# Review of minibinder designs against tRNA-specific adenosine deaminase

The target is tRNA-specific adenosine deaminase: MRNAGRREAGSGKRPRPGSPADEAGIAAALEEARKAASIGEVPVGAVVFRDGVVVVRAHNESVTRRDPTAHAELLALQQALSLLRTDRLNDCTLYVTLEPCAQCAGAIVLAKVGRVVFGAYDPKAGMGGSVGDVLRHPQLNHRPEVVAGMREEECGDLLAEFFRARR

Starting binder: DFPNETFAEKRAYSLAFNMFVYLKYIDGLTEEEIERKLIEKLGEKTYRKYLKYLKRRLRRLGLWR

Modelled complex:
Amino acid sequence: MRNAGRREAGSGKRPRPGSPADEAGIAAALEEARKAASIGEVPVGAVVFRDGVVVVRAHNESVTRRDPTAHAELLALQQALSLLRTDRLNDCTLYVTLEPCAQCAGAIVLAKVGRVVFGAYDPKAGMGGSVGDVLRHPQLNHRPEVVAGMREEECGDLLAEFFRARR
Amino acid sequence: DFPNETFAEKRAYSLAFNMFVYLKYIDGLTEEEIERKLIEKLGEKTYRKYLKYLKRRLRRLGLWR
């Protein structure tokens, strides 16, 4: 059972929450998260889909780039905007293995992302409802559809394994 | 995991697990300190409900001895 961010009216090109398309998207984001872990990055992965196909893939690069803003979501959105030659991602779904922080939630709103599907909830920084809710702030002029908790345990387990190994 | 749980309950369990992980492996807190923080966040009844699931999940991952 999913919470706020369930798809409203409309049909056609947007996947149903929990559909095979959403399963494929979050699985691809998990693959990217595992790549991040293998190189010592916090294992967060993100992919952008349009019309059921992958547009871009990214993972956390904050250590590699020495840039605390180099989050998987931000990198994926920037690449998608560039590749699609557009300033709006309203026909895209962003899949990310961890609830977006304030920066990435702001980027999602600015890029007019149509749907966000995230895995694990982030009690430290999550702005999809855990700490606060920038994704669906009522006074902002865009609110993506949000599907939360897709493969949450697998996404969270990957983070737990990573942090245990680093202590 | 949680059979037949509402979305709110699944979200709370996920937050509890991830908070446990952050507090233990990043902040280095003792299990007693973690317990107090999770009870503060969730309330004791909710924490006790999730505790056996949290420990079972950590053990399944090889993160408990």

All structures and binding effects here are computed estimates, presumably reasonable but not measured.

## F17V and R57P

The binder's Phe17, in helix 1, rests on target Ala160, while its Arg57, in helix 3, forms salt bridges with target Glu152 and Asp157 and hydrogen-bonds to the Glu153 backbone. Following F17V and R57P, predicted affinity falls far below that of the starting baseline.

No reliable pose emerges. Proline removes the positive charge and probably distorts the helix, though the smaller valine may also contribute. Neither replacement is kept.

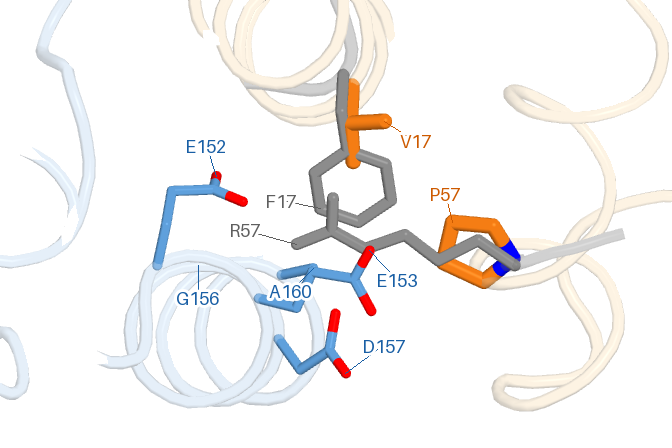
R57P and F17V, overlaid on the baseline pose near target Glu152, Asp157 and Ala160, with old side chains gray, new ones orange and target residues blue. Throughout, dashed lines are the polar contacts of just the one model drawn; a bond that most other predictions lack is treated as absent in the text.

## M19Y

Met19, in binder helix 1, touches target Pro123. For this binder, M19Y is predicted to be roughly binding-neutral.

Tyrosine keeps that contact, while binder Tyr22 loses target Pro123 and Phe163. The ring seems to offer no net advantage, and Met19 stays.

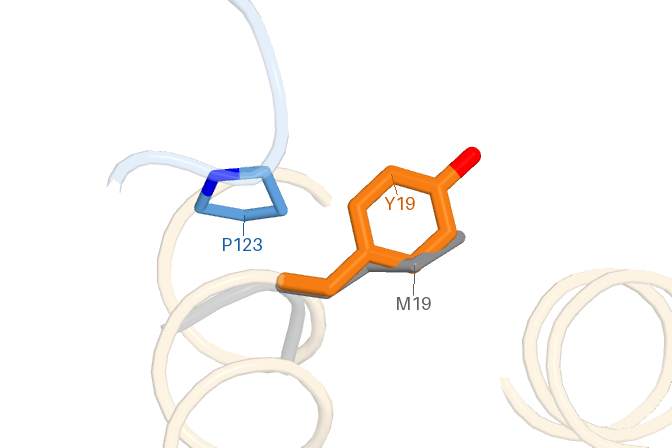
M19Y beside target Pro123.

## F7P and M19W

The binder is changed in helix 1 by F7P and M19W, where Phe7 lies against target Tyr121 and Ala148, and Met19 against target Pro123. What follows for predicted binding is little net effect.

Pro7 has no stable partner, Trp19 reaches target Pro123 and Lys124, and binder Tyr22 leaves target Phe163. Gains and losses may cancel, or all be small. The baseline stands.

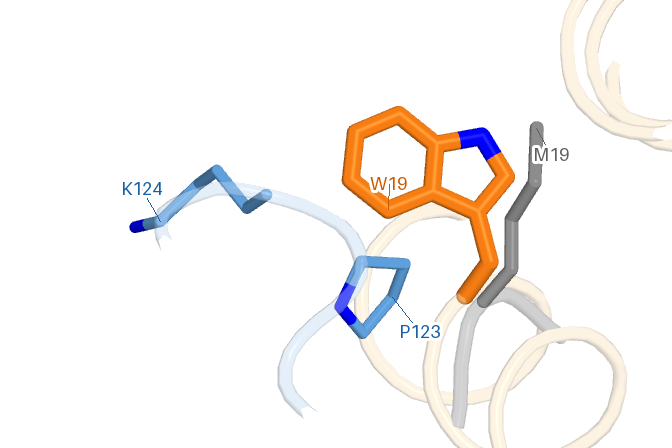
M19W with target Pro123 and Lys124.

## S14W

Ser14, in binder helix 1, touches target Tyr121 and hydrogen-bonds to Glu152. Carrying S14W, the binder is expected to bind far better than the baseline.

Tryptophan covers target Tyr121, Glu152 and Glu153 and hydrogen-bonds to Glu153, while binder Asn18 gains a hydrogen bond to target Glu152. The indole plausibly supplies both broad packing and a donor suited to this acidic patch. This design becomes the baseline.

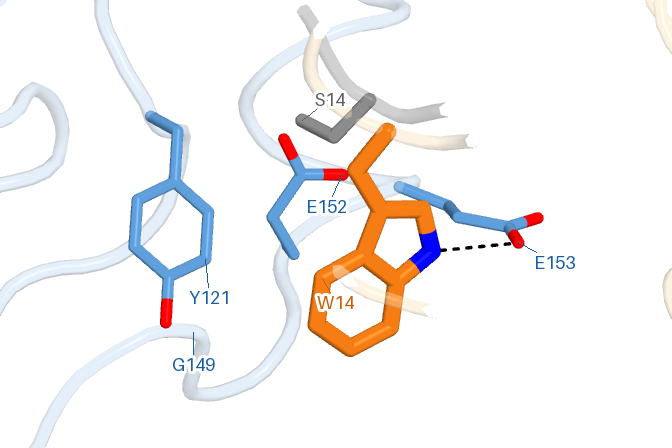
S14W among target Tyr121, Glu152 and Glu153.

## F7E and L63I

Binder Phe7 now touches target Pro15, and Leu63, in the binder's terminal loop, touches target Ala160 and Arg164. Under F7E and L63I, the modelled interface becomes much weaker.

The binder cannot be placed with confidence. A charge at a formerly nonpolar contact may be costly, but this design does not separate the replacements. Both are dropped.

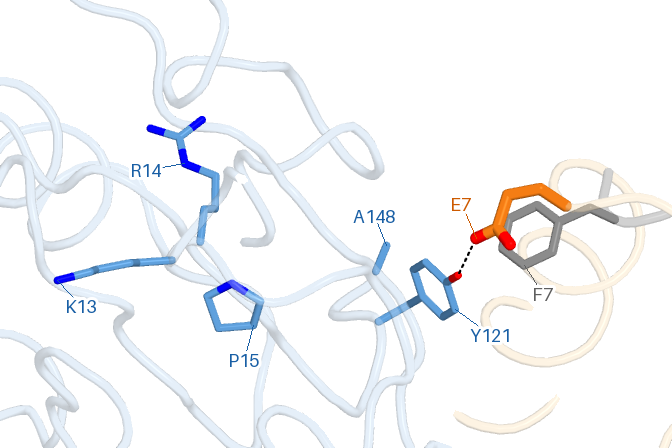
F7E near target Pro15, Tyr121 and Ala148.

## L38I

Leu38 sits in binder helix 2, with no lasting target contact. The predicted interaction between the target and the L38I variant suffers greatly.

Ile38 has no target partner either, yet binder Trp14 loses its packing and hydrogen bond with target Glu153. Direct contacts do not explain this; the beta-branched side chain might disturb how the binder's helices fit together. Leu38 stays.

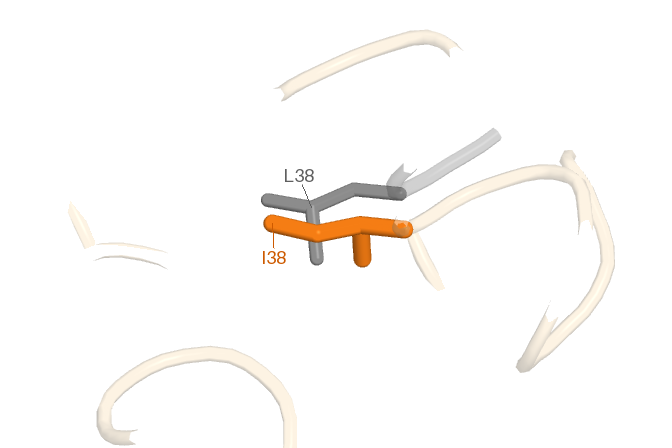
L38I, with no target residue close enough to draw.

## Y13F and L15K

In binder helix 1, Tyr13 grazes target Glu153, and Leu15 lies against target Tyr121 and Pro123. Following Y13F and L15K, computed affinity decreases sharply from the baseline.

No dependable pose results. Lysine's charge probably suits the tyrosine and proline rings poorly, although losing the hydroxyl at position 13 could also matter. Neither replacement carries forward.

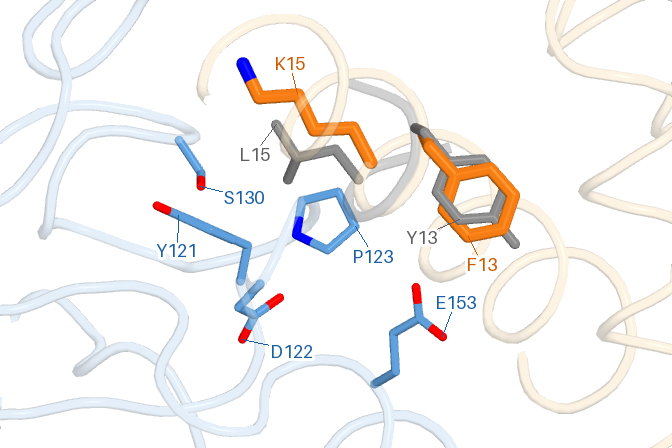
L15K and Y13F, overlaid on the baseline pose near target Tyr121, Pro123 and Glu153.

## W14R and V21F

Binder Trp14 covers target Tyr121, Glu152 and Glu153, and Val21, further along helix 1, meets target Ala160. For this binder, W14R with V21F is predicted to hinder binding severely.

The resulting pose is uncertain. Losing the indole's packing, crowding Ala160 with a ring, or both may be responsible. The baseline is unchanged.

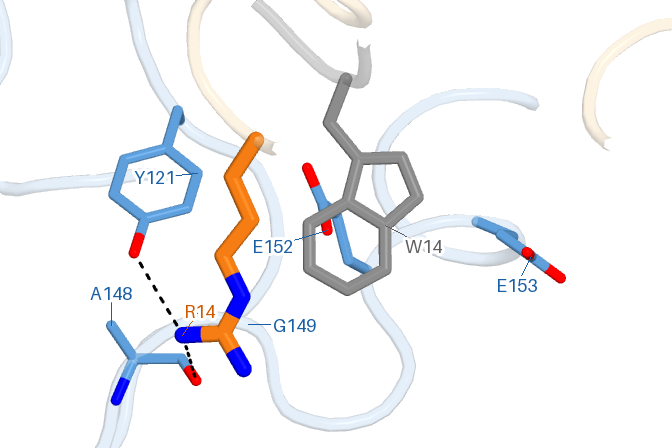
W14R near target Tyr121, Glu152 and Glu153.

## N18M

The binder is changed by N18M, replacing a helix 1 asparagine that touches target Pro123 and hydrogen-bonds to Glu152 and the Tyr121 backbone. What follows for predicted binding is a large impairment.

Methionine contacts target Pro123, Gly156 and Leu159 but gives up those bonds. Binder Trp14 shifts its hydrogen bond from target Glu153 to Glu152, and binder Arg57 releases the target's Glu153 backbone. Beside a bulky tryptophan, methionine may fit only by displacing its neighbours. Asn18 stays.

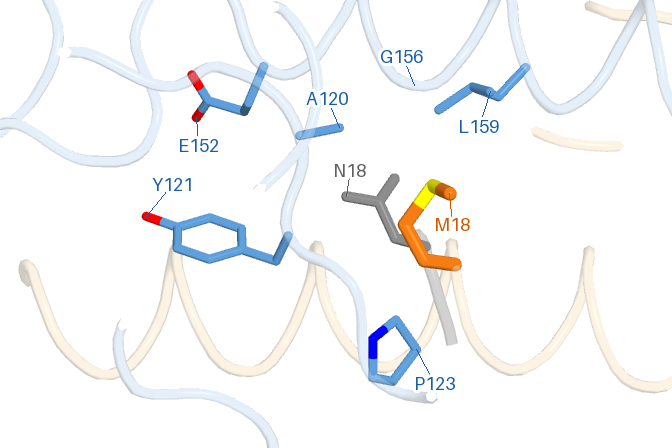
N18M among target Tyr121, Pro123, Gly156 and Leu159.

## W14G

This replacement removes the binder's indole from target Tyr121, Glu152 and Glu153. Carrying W14G, the binder is expected to bind worse than the baseline.

Gly14 only brushes target Tyr121 and Glu152. The latter loses its hydrogen bond with binder Asn18 but gains a salt bridge with binder Arg57. Lost packing probably outweighs such gains, and Trp14 stays.

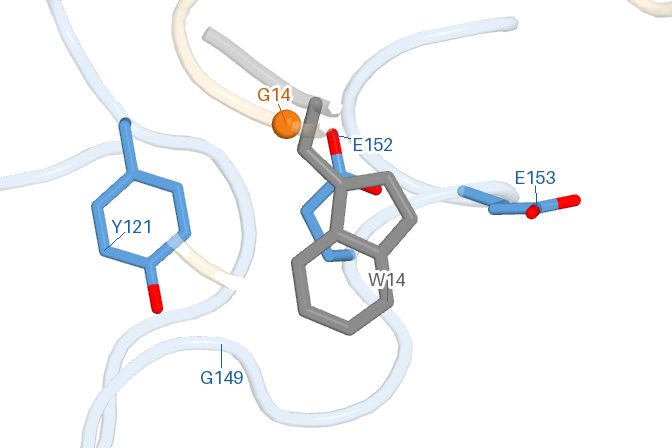
W14G facing target Tyr121, Glu152 and Glu153.

## Y13R and L63I

Binder Tyr13 scarcely reaches target Glu153, while binder Leu63 rests on target Ala160 and Arg164. Under Y13R and L63I, the modelled interface becomes stronger.

Arg13 forms a salt bridge with target Glu153, and Ile63 retains only target Arg164. New hydrogen bonds join binder Tyr53 to target Glu153 and the binder's Leu61 backbone to target Arg164. Charge pairing is a plausible reason, though neither replacement is tested alone. Both enter the baseline.

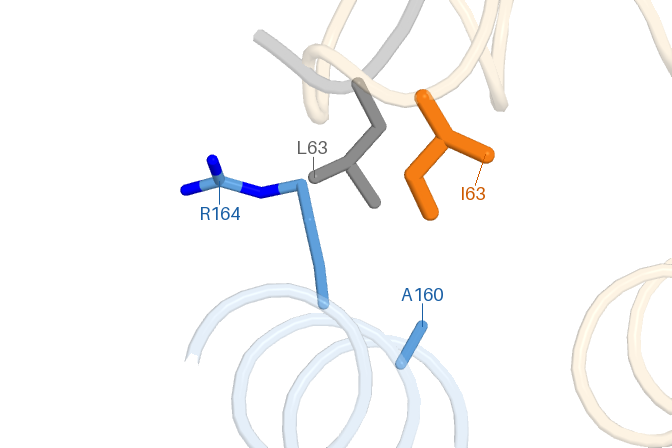
L63I beside target Ala160 and Arg164.

## A8E and M19L

In binder helix 1, Ala8 has no regular target partner, and Met19 touches target Pro123. The predicted interaction between the target and the variant with A8E and M19L is essentially unaffected.

Glu8 remains out of contact and Leu19 keeps target Pro123, which appears to accept various large, mostly nonpolar partners. Neither replacement is adopted.

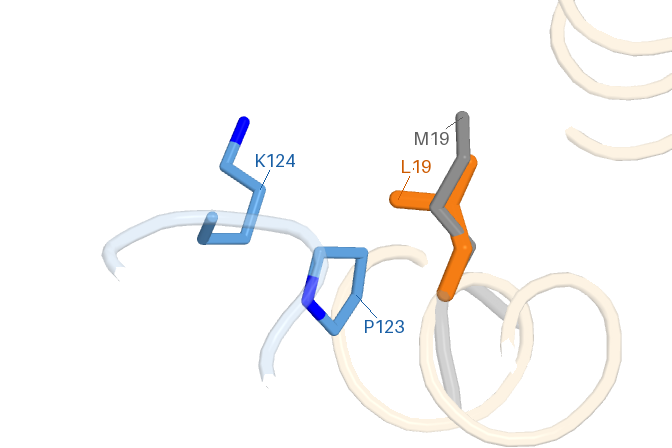
M19L with target Pro123 and Lys124.

## L61K and I63M

Leu61, in binder helix 3, lies against target Asp157 and Glu161, and binder Ile63 against target Arg164. Following L61K and I63M, computed affinity decreases relative to the baseline.

Lys61 forms salt bridges with both acids and Met63 adds target Ala160, but binder Arg60 loses its bridge to target Asp157. The lysine may compete with that arginine, so more charge need not help. Both replacements are dropped.

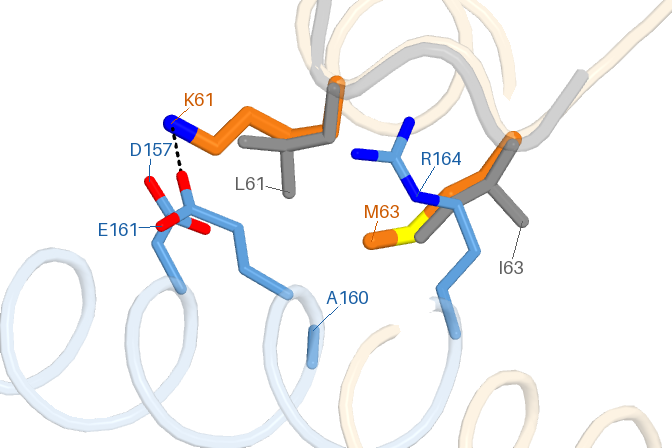
L61K and I63M along target Asp157, Ala160, Glu161 and Arg164.

## K41Q and I63F

Lys41, in binder helix 2, skims target Ser130, and binder Ile63 touches target Arg164. For this binder, K41Q with I63F is predicted to be about binding-neutral.

Gln41 makes no lasting contact, while Phe63 spreads over target Ala160, Glu161 and Arg164. Other contacts appear, but the binder's Leu61 backbone loses its bond to target Arg164, possibly offsetting them. The baseline stands.

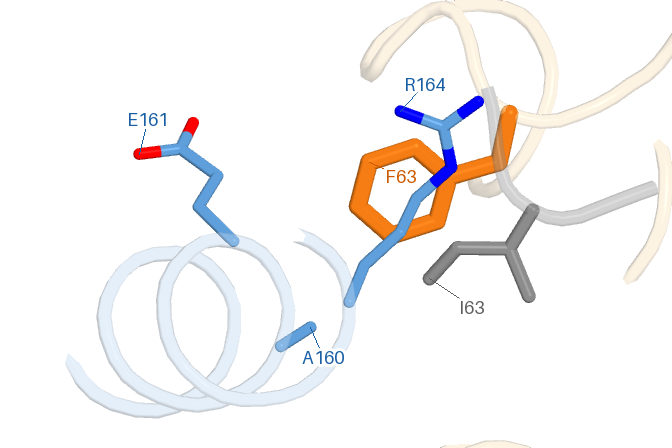
I63F near target Ala160, Glu161 and Arg164.

## E5D and R11L

The binder is changed by E5D, at a loop position with no stable target contact, and R11L, at a helix 1 arginine that touches target Tyr121 and hydrogen-bonds to the Gly129 backbone. What follows for predicted binding is severe impairment.

Asp5 stays unengaged. Leu11 keeps target Tyr121 but cannot donate the hydrogen bond, and binder Leu15 slips off that tyrosine. This suggests that arginine's polar tip helps seat the helix, although E5D cannot be excluded. Neither is kept.

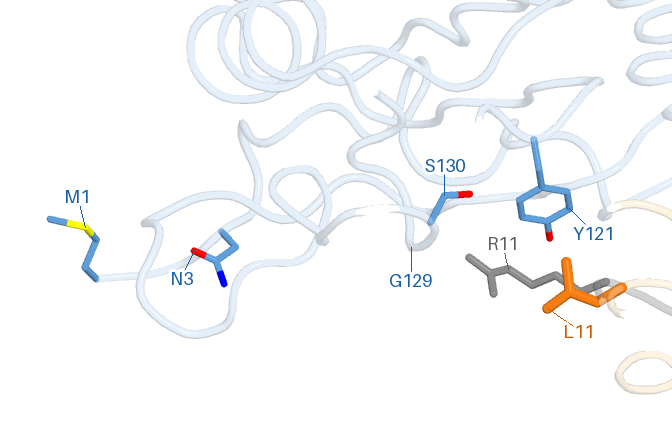
R11L near target Tyr121, Gly129 and Ser130.

## W14G and N18M

Binder Trp14 covers target Tyr121, Glu152 and Glu153; one helical turn away, binder Asn18 bonds to target Glu152 and the Tyr121 backbone. Carrying W14G and N18M, the binder is expected to bind better than the baseline.

Gly14 makes only glancing contact, and Met18 again meets target Pro123, Gly156 and Leu159. Binder Lys10 gains a hydrogen bond to the target's Gly149 backbone and binder Leu15 reaches target Ser130, while the binder's Arg13 salt bridge and Ile63 contact disappear.

Each replacement alone lowers predicted binding, so glycine may be making room for methionine and letting the helix resettle. The single replacements lack Y13R and L63I, however, so the background may contribute. Both are kept.

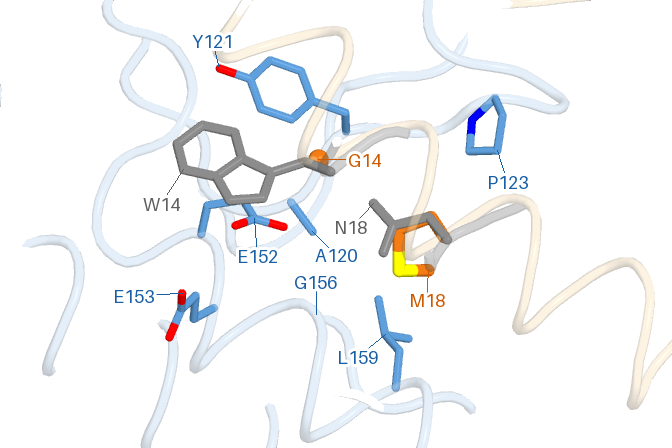
N18M and W14G among target Tyr121, Pro123, Glu152, Gly156 and Leu159.

## Y13R, S14G, N18M and L63I together

The best design carries these replacements and is predicted to bind far better than the start, with a confidently modelled interface.

Final binder: DFPNETFAEKRARGLAFMMFVYLKYIDGLTEEEIERKLIEKLGEKTYRKYLKYLKRRLRRLGIWR

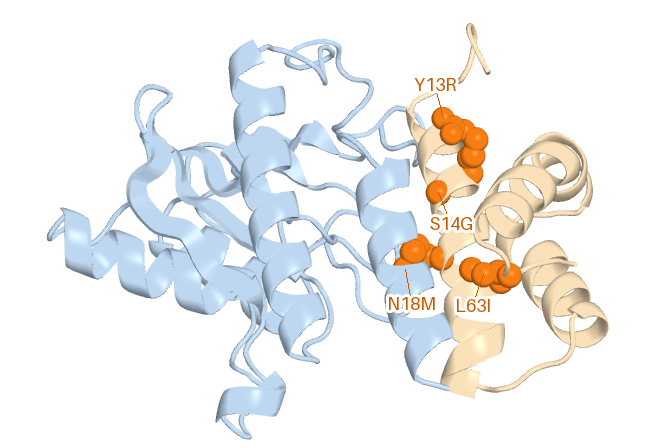
The whole final complex, with the target pale blue, the binder pale orange and side chains that differ from the start as orange spheres.

The predictions favor a largely nonpolar face on binder helix 1. Its Leu15, Met18 and Tyr22 gather around target Pro123, while its Phe17, Val21, Tyr25 and Ile26 cover the target helix around Ala160 and Phe163. Binder positions 14 and 18 appear best chosen together, as tryptophan with asparagine or, better in the background tested, glycine with methionine.

Around that face, the predictions favor long, basic side chains: binder Arg11 toward target Glu99 and the loop from Gly128 to Ser130, and binder Arg57 and Arg60 toward target Glu152, Glu153 and Asp157. Binder positions 19 and 63 appear to tolerate several bulky, mostly nonpolar residues.

They argue against isoleucine at binder position 38 and against pairing Trp14 with Met18 or Gly14 with Asn18. With less certainty, because each comes with another replacement, they also discourage proline at 57, glutamate at 7, leucine at 11, arginine at 14, valine at 17, phenylalanine at 21 and lysine at 15 or 61.